User: The target is a DUF433 domain-containing protein from an Anaerolineae bacterium, and the binder is a nanobody.

Target sequence: MSRETEYFSMTYIERKPNTTMYRVKGKGVTVAFLVDYIDDPEWPVARIAKAYGLTPAEIHAAWAFYYDHQAEIDEARRRNHEFYESLPSYREYFERKQRETNNEERSEER

Starting nanobody: EVQLVESGGGLVQAGGSLRLSCAASGSIAGVPIMGWYRQAPGKQRVVVASINGKGKTKYSNSVKGRFTISRDNAKNTVYLQMNSLKPEDTAVYYCWLGGQTGRAYWGQGTQVTVSS

Predicted complex (target, then binder):
């Protein structure tokens, strides 16, 4: 038997190199996205789990992680909300898309 | 990277219906907002409809009551059902997905032509 207090950790949340968003490990769903569902009576955990291919443990871990990182994650949520509400002008977006398309020309050869 | 392919466009008489589909190459689960834009010849691309992760929809005034946006996460597909089509609906229709880091993805577009 151990003579010291045992500590256990579980790895549910990842952030890939050179990215800024926290995600459920191995999934495309971010912690910031799941924050929108906290305390939503229309969206019990079972509904969230079914809709996004997540387990209850993953969902609760994302929310727990959020409460430990609220300032950072709330800032990311504000930036995403502002981006989508204002949407860049068609010209600015189209010019950016063309640059990205040129970088992906192989995938569009056919 | 997510690639988008629109389909379902074509030539249709005024009053008719079309259903546009947008197939994504990857999971659309967790995508905060998705939508459809259209661009008529010589005009700017404008919003037609959007839908968020919870299924809340928004429509431009010109299409309200005639168009319905929906998403099917299991099929990684976004749809636009277009009813009671008018000649002024003639445009290239683009599917759009909002990335979670401010990045957006657009498809190549599908032509809808409504004859009078």
């Amino acid at each position: 038997m151990s003579r010291e207090t045992e500590y256990f950790s579980m790895t549910y949340i990842e952030r890939k190199p050179n990215t800024t968003m926290y995600r459920v490990k191995g999934k495309g769903v971010t912690v910031a996205f799941l924050v929108d569902y906290i305390d939503d009576p229309e969206w019990p955990v079972a509904r969230i789990a079914k809709a996004y291919g997540l387990t209850p443990a993953e969902i609760h871990a994302a929310w727990a992680f959020y409460y430990d990182h609220q300032a950072e994650i709330d800032e990311a949520r504000r930036r995403n909300h502002e981006f989508y509400e204002s949407l860049p002008s068609y010209r600015e977006y189209f010019e950016r898309k063309q640059r990205e398309t040129n970088n992906e020309e192989r995938s569009e050869e056919r | 990277e997510v690639q988008l392919v629109e389909s379902g466009g074509g030539l249709v008489q005024a009053g008719g219906s079309l259903r546009l589909s947008c197939a994504a190459s990857g999971s659309i689960a967790g995508v905060p907002i998705m939508g459809w834009y259209r661009q008529a010849p010589g005009k700017q691309r404008v919003v037609v409809a959007s839908i968020n992760g919870k299924g809340k929809t928004k429509y431009s005034n010109s299409v309200k009551g005639r168009f319905t946006i929906s998403r099917d996460n299991a099929k990684n597909t976004v749809y636009l059902q277009m009813n009671s089509l008018k000649p002024e609906d003639t445009a290239v229709y683009y599917c759009w997905l909002g990335g979670q880091t401010g990045r957006a993805y657009w498809g190549q577009g599908t032509q809808v032509t409504v004859s009078s």

What is the site like?

Reply: It is mostly helical and rich in aromatic side chains. The target's F33, Y37 and Y52 come with the acidic D36 and D40 and a loop at G28 to T30, while another stretch supplies N80, F83, Y84 and L87. All structures here, and all verdicts on whether a mutation strengthens, weakens or maintains binding, are computed rather than measured. Numbering is sequential along each chain and follows no antibody scheme. Each variant is compared with the parent sequence, the best nanobody so far.

User: What happens with P32V and Q100Y together?

Reply: P32 in CDR1 rests on the target's F33 and Y84, while Q100 in CDR3 hydrogen-bonds to target T30 and, through its backbone, N80. The pair is disfavored by the calculation. No reliable pose emerges, so the new contacts are unknown, and neither mutation can be blamed alone.

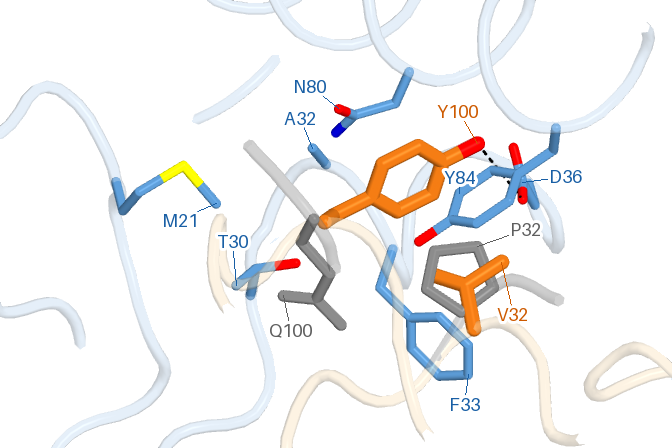
P32V and Q100Y near target T30, F33 and Y84, with old side chains gray, new ones orange and target residues blue. These views use one predicted model apiece and draw its polar contacts as dashes; the text counts only contacts that most of the models share.

User: And G30V, where the CDR1 glycine only grazes target V29, F33 and Y52?

Reply: Computed binding goes up, and this becomes the parent sequence. The valine lies against target F33 and forms a backbone hydrogen bond with G28. As the pose shifts, binder N73 gains a hydrogen bond to target Y52, and binder G99 one to target N80. A nonpolar side chain probably helps by covering aromatic surface that glycine leaves open.

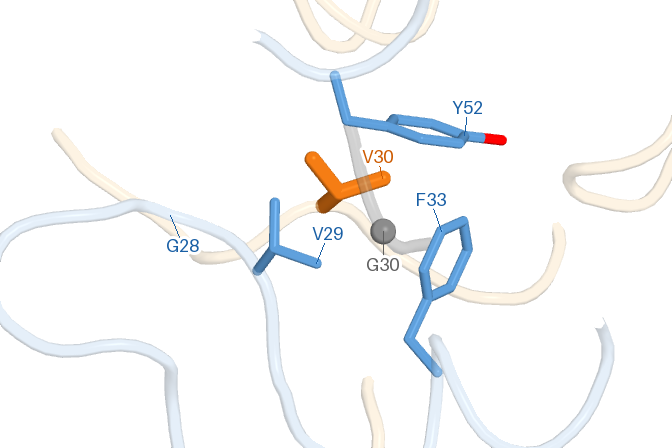
G30V beside target G28, V29, F33 and Y52.

User: I33 in CDR1 leans on target Y84. What does I33L do?

Reply: It leaves computed binding about level, so isoleucine stays. Leucine meets the same tyrosine in a shifted pose, suggesting that either isomer supplies this hydrophobic contact.

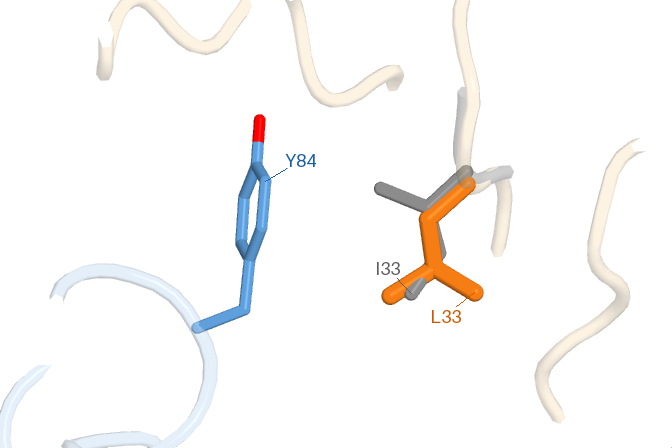
I33L next to target Y84.

User: What about T101D in CDR3, where threonine brushes target M21 and N80?

Reply: The calculation has no real preference, and T101 is kept. Aspartate only skims target M21. Elsewhere, CDR1 gains some packing while binder G99 loses its bond to target N80. The position seems too peripheral for the charge to matter.

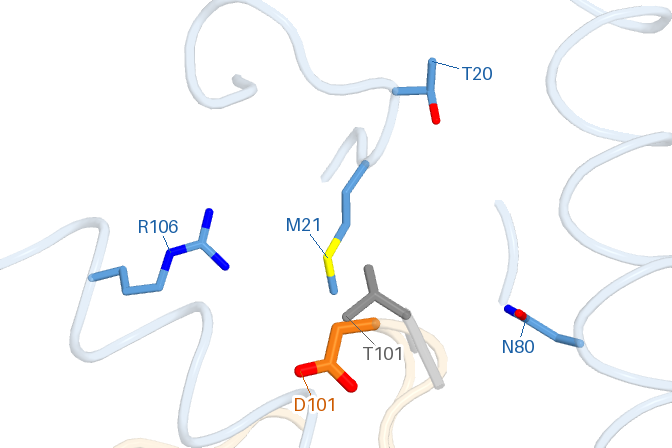
T101D with target M21 and N80.

User: Suppose G53V is combined with R103W?

Reply: The backbone of G53 in CDR2 hydrogen-bonds to target Y37 and Y52, and R103 in CDR3 sits near the like charge of target K97. Computed binding goes down sharply. The variant has no dependable pose to inspect. Valine may crowd the tyrosines that glycine approaches closely, but the two mutations cannot be separated here.

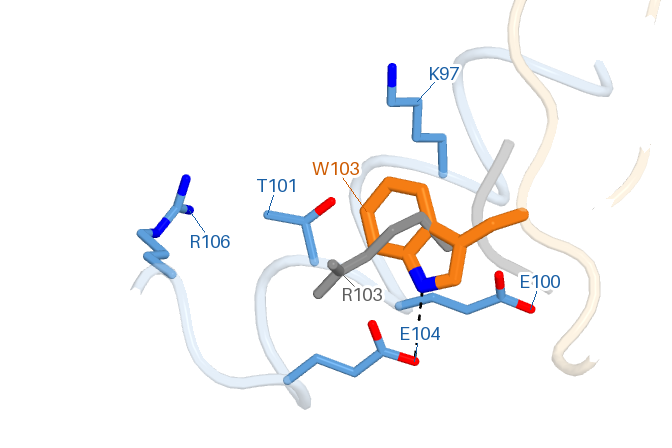
R103W near target K97, E100 and E104.

User: How does Q100Y fare alone? In the parent sequence, glutamine touches target M21 and hydrogen-bonds to T30.

Reply: Computed binding holds about steady, so glutamine remains. Tyrosine lies against target A32, F33, R77 and N80 and hydrogen-bonds to D36, apparently trading one useful set of contacts for another. This casts suspicion on P32V in the earlier pair, although the parent sequence differs.

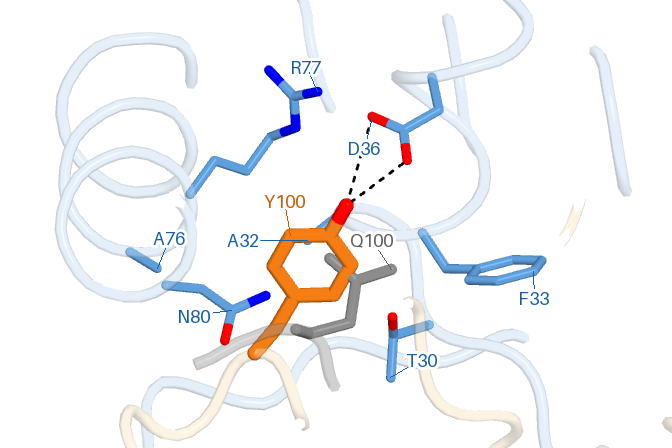
Q100Y among target T30, A32, F33, D36, R77 and N80.

User: What comes of G102L with A104L, both in CDR3?

Reply: G102 makes a backbone hydrogen bond to target N80, and A104 contacts target Y93. The variant is neither favored nor disfavored, and is set aside. L102 meets target N80 and F83, while L104 reaches target F83, L87 and Y93. The pose shifts, however, and backbone bonds to target G28 and N80 disappear, which may cancel the added hydrophobic contact.

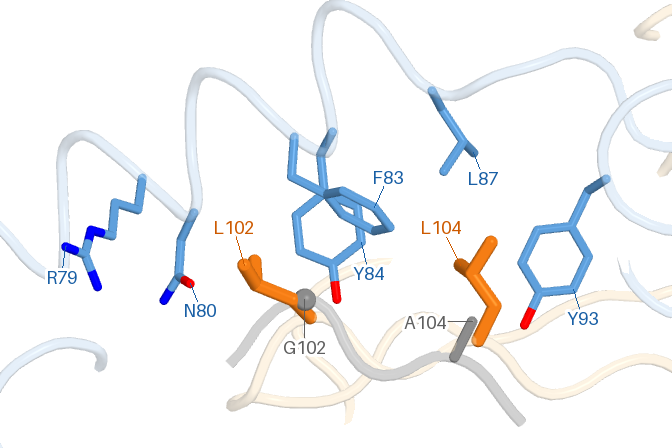
G102L and A104L with target N80, F83, L87 and Y93.

User: The backbone of G99 in CDR3 bonds to target N80 and Y84. What is the effect of G99A?

Reply: There is little change in computed binding, and the parent sequence stands. Alanine keeps only the bond to Y84. In a shifted pose, CDR1 gains packing on target G28, V29 and Y52, but hydrogen bonds to G28 and Y52 are lost, plausibly an even exchange.

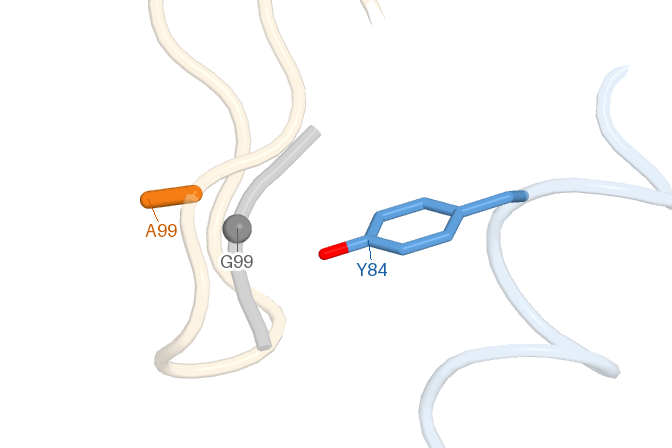
G99A beside target Y84.

User: And G99T, replacing that same glycine?

Reply: This one is favored by the calculation and joins G30V in the parent sequence. Threonine keeps the backbone bond to target Y84, and the interface rearranges much as it does with alanine. One difference is that binder W96 stays against Y84, but the contacts do not clearly explain threonine's advantage.

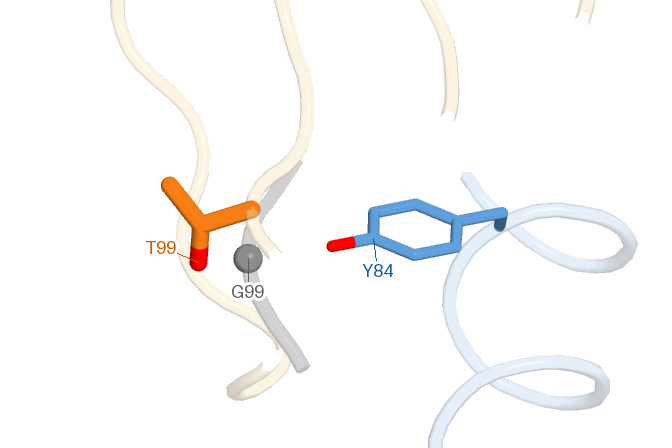
G99T beside target Y84.

User: What does K54V do in CDR2?

Reply: The lysine forms a salt bridge with target D40, hydrogen-bonds to the backbone of D36 and lies along the target's Y37 and W43. With valine, computed binding is about the same, so lysine is retained. Valine contacts target Y37, D40 and W43 in a different pose, where nonpolar packing may make up for the missing charge pair.

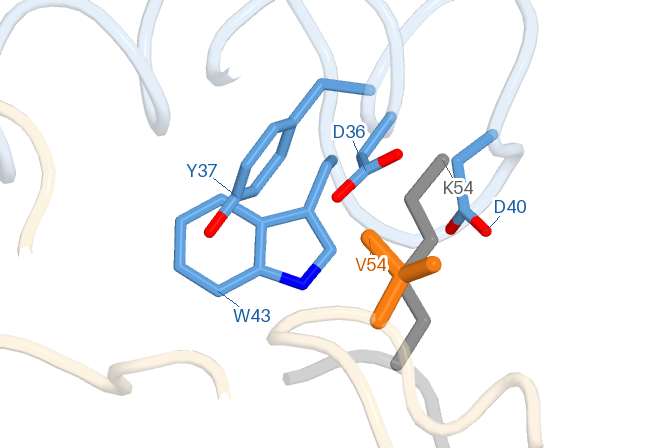
K54V near target D36, Y37, D40 and W43, with the old binder laid onto the new pose.

User: What if that lysine, paired with target D40, is changed by K54R instead?

Reply: The calculation strongly disfavors it and yields no trustworthy pose. Arginine keeps the charge, so charge alone is evidently not enough. Its broad guanidinium group may fit poorly beside target Y37 and W43, though there are no contacts to confirm that.

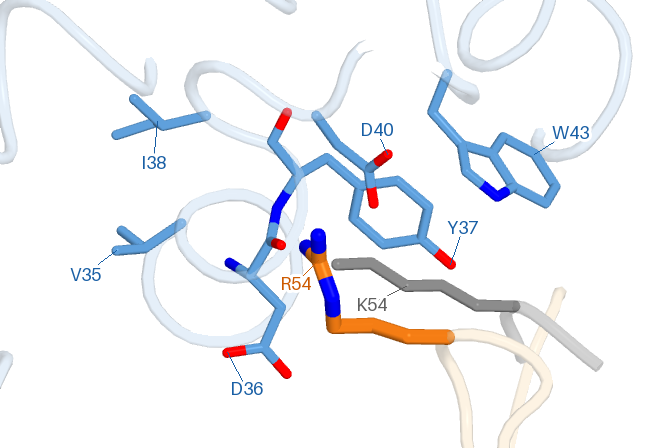
K54R near target D36, Y37, D40 and W43, with the variant laid onto the parent sequence's pose.

User: G98 in CDR3 makes only glancing contact with target Y84. How about G98V?

Reply: Computed binding goes down. Valine finds no lasting partner, the pose shifts, and the binder's framework Y37 comes off target L87. Glycine may permit a loop shape that a larger residue disturbs.

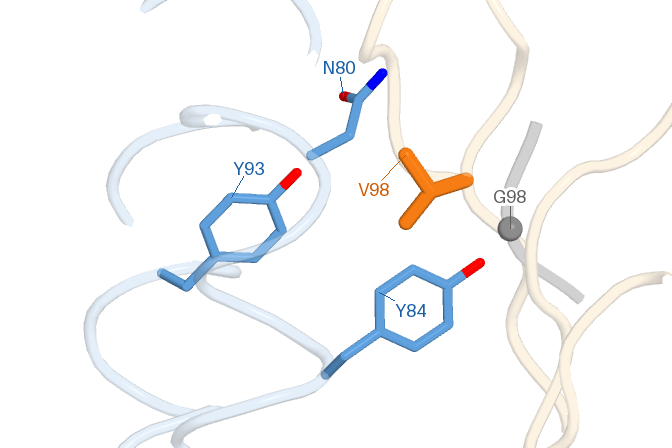
G98V with target N80, Y84 and Y93.

User: And P32Y, with the proline now resting on target F33?

Reply: It is disfavored by the calculation. Tyrosine touches both target F33 and Y84, and binder Q100 also reaches F33, so the contacts do not account for the decline. Proline's rigidity may help shape CDR1, which would also fit the result for the pair containing P32V.

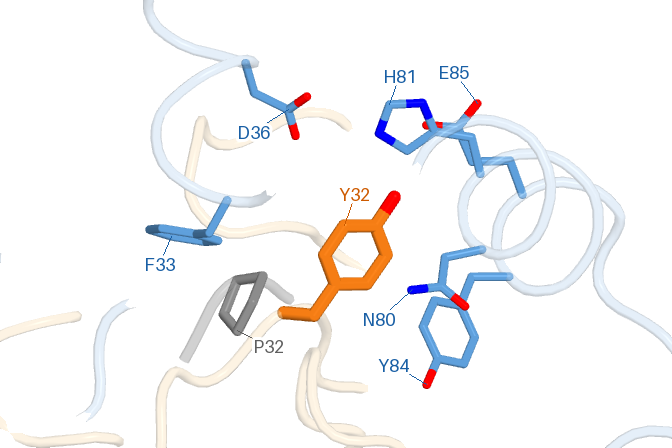
P32Y near target F33 and Y84.

User: Binder V30 now sits against target V29, F33 and Y52. What happens with V30A?

Reply: Computed binding barely moves, and valine stays. Alanine loses target V29 but still covers F33 and Y52, while binder Q100 picks up F33. Even a small nonpolar side chain appears sufficient here.

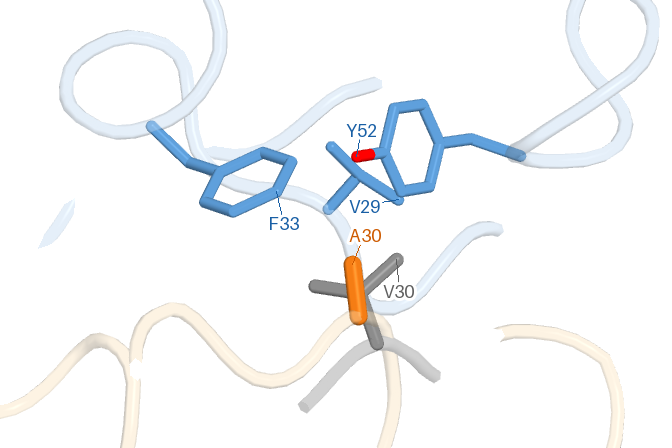
V30A beside target V29, F33 and Y52.

User: What about G53A together with G102L?

Reply: G53 has a backbone hydrogen bond to target Y52, and G102 scarcely reaches target N80, F83 and Y84. Computed binding goes up, and both mutations enter the parent sequence. A53 meets target F33, and L102 settles against N80, F83 and Y84. Binder V47 and W96 gain contact with target P88, though binder Y37 leaves target L87 and binder Q100 loses its bond to target N80. Filling space beside aromatic rings is the likely benefit, but neither mutation can take the credit alone.

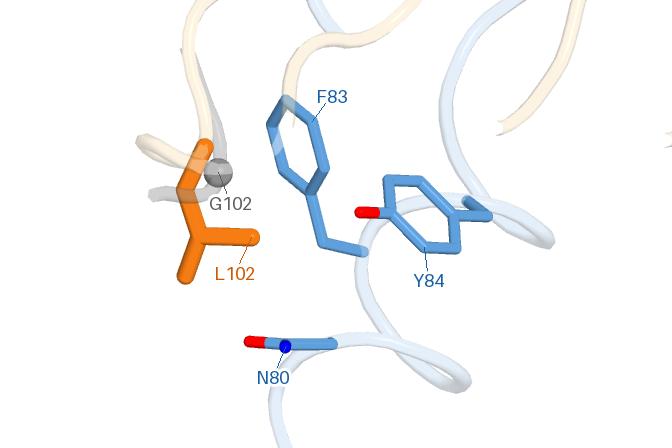
G102L with target N80, F83 and Y84.

User: How does A53V with R103S compare? The alanine contacts target F33, and the arginine just brushes target F83.

Reply: This variant is heavily disfavored by the calculation. V53 touches target F33 and Y52, while S103 has no consistent partner. Both variants carrying V53 fare badly, which suggests that a branched side chain is too bulky there. Both also remove binder R103, however, so that loss could equally be responsible.

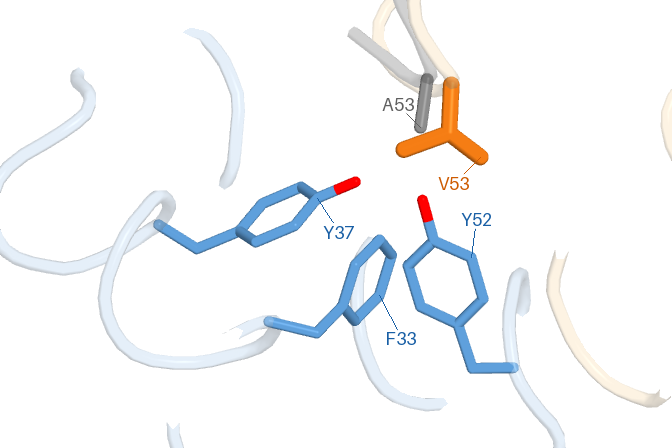
A53V among target F33, Y37 and Y52.

User: And G98R, where the glycine now lightly touches target Y84 and L87?

Reply: Computed binding goes down by a wide margin. Arginine reaches target F83, but the pose shifts, binder T99 loses its backbone bond to target Y84, and binder V30 and V47 come off target V29 and P88. As with valine, a side chain here seems to disturb how CDR3 sits.

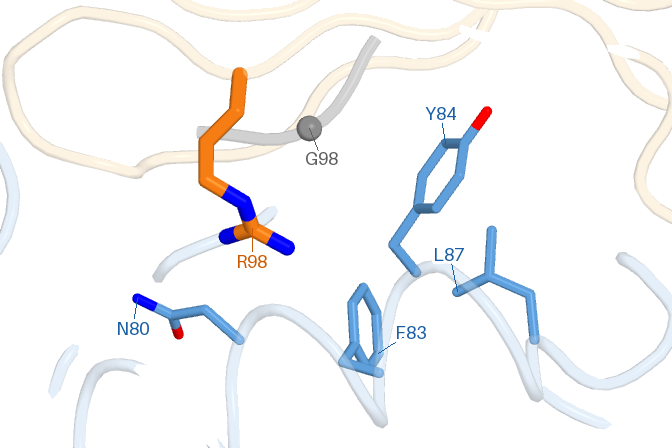
G98R with target N80, F83, Y84 and L87.

User: Which design comes out best overall?

Reply: The one carrying G30V, G53A, G99T and G102L. Its computed binding is far above that of the starting nanobody, and its interface is predicted with confidence.

Final sequence: EVQLVESGGGLVQAGGSLRLSCAASGSIAVVPIMGWYRQAPGKQRVVVASINAKGKTKYSNSVKGRFTISRDNAKNTVYLQMNSLKPEDTAVYYCWLGTQTLRAYWGQGTQVTVSS

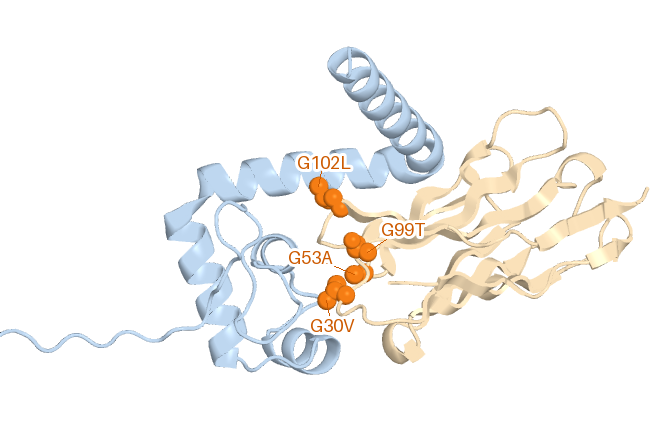
The whole final complex, with the target pale blue, the binder pale orange and side chains that differ from the start as orange spheres.

User: So what does this target want from a binder?

Reply: The predictions favor nonpolar side chains fitted to two aromatic patches. Around target F33 and Y52, they favor compact binder residues: valine or alanine at 30, proline at 32 and alanine at 53. Along target F83, Y84, L87 and P88, the packing comes from binder I33, V47, W96, L102 and A104. The gain from A53 and L102 is seen only as a pair.

Polar contacts complete the modelled interface. Threonine is favored at binder 99, whose backbone bonds to target Y84, and binder Q100 bonds to target T30. Binder K54 pairs with target D40, although valine does about as well there. In the framework, Y37 and R45 engage target R91 and E92.

The predictions argue against valine or arginine in place of binder G98, tyrosine at 32, arginine at 54, and valine at 53 combined with the loss of R103. They do not reliably reward extra contacts, and appear to favor filling gaps while keeping the glycine and proline that may shape the loops.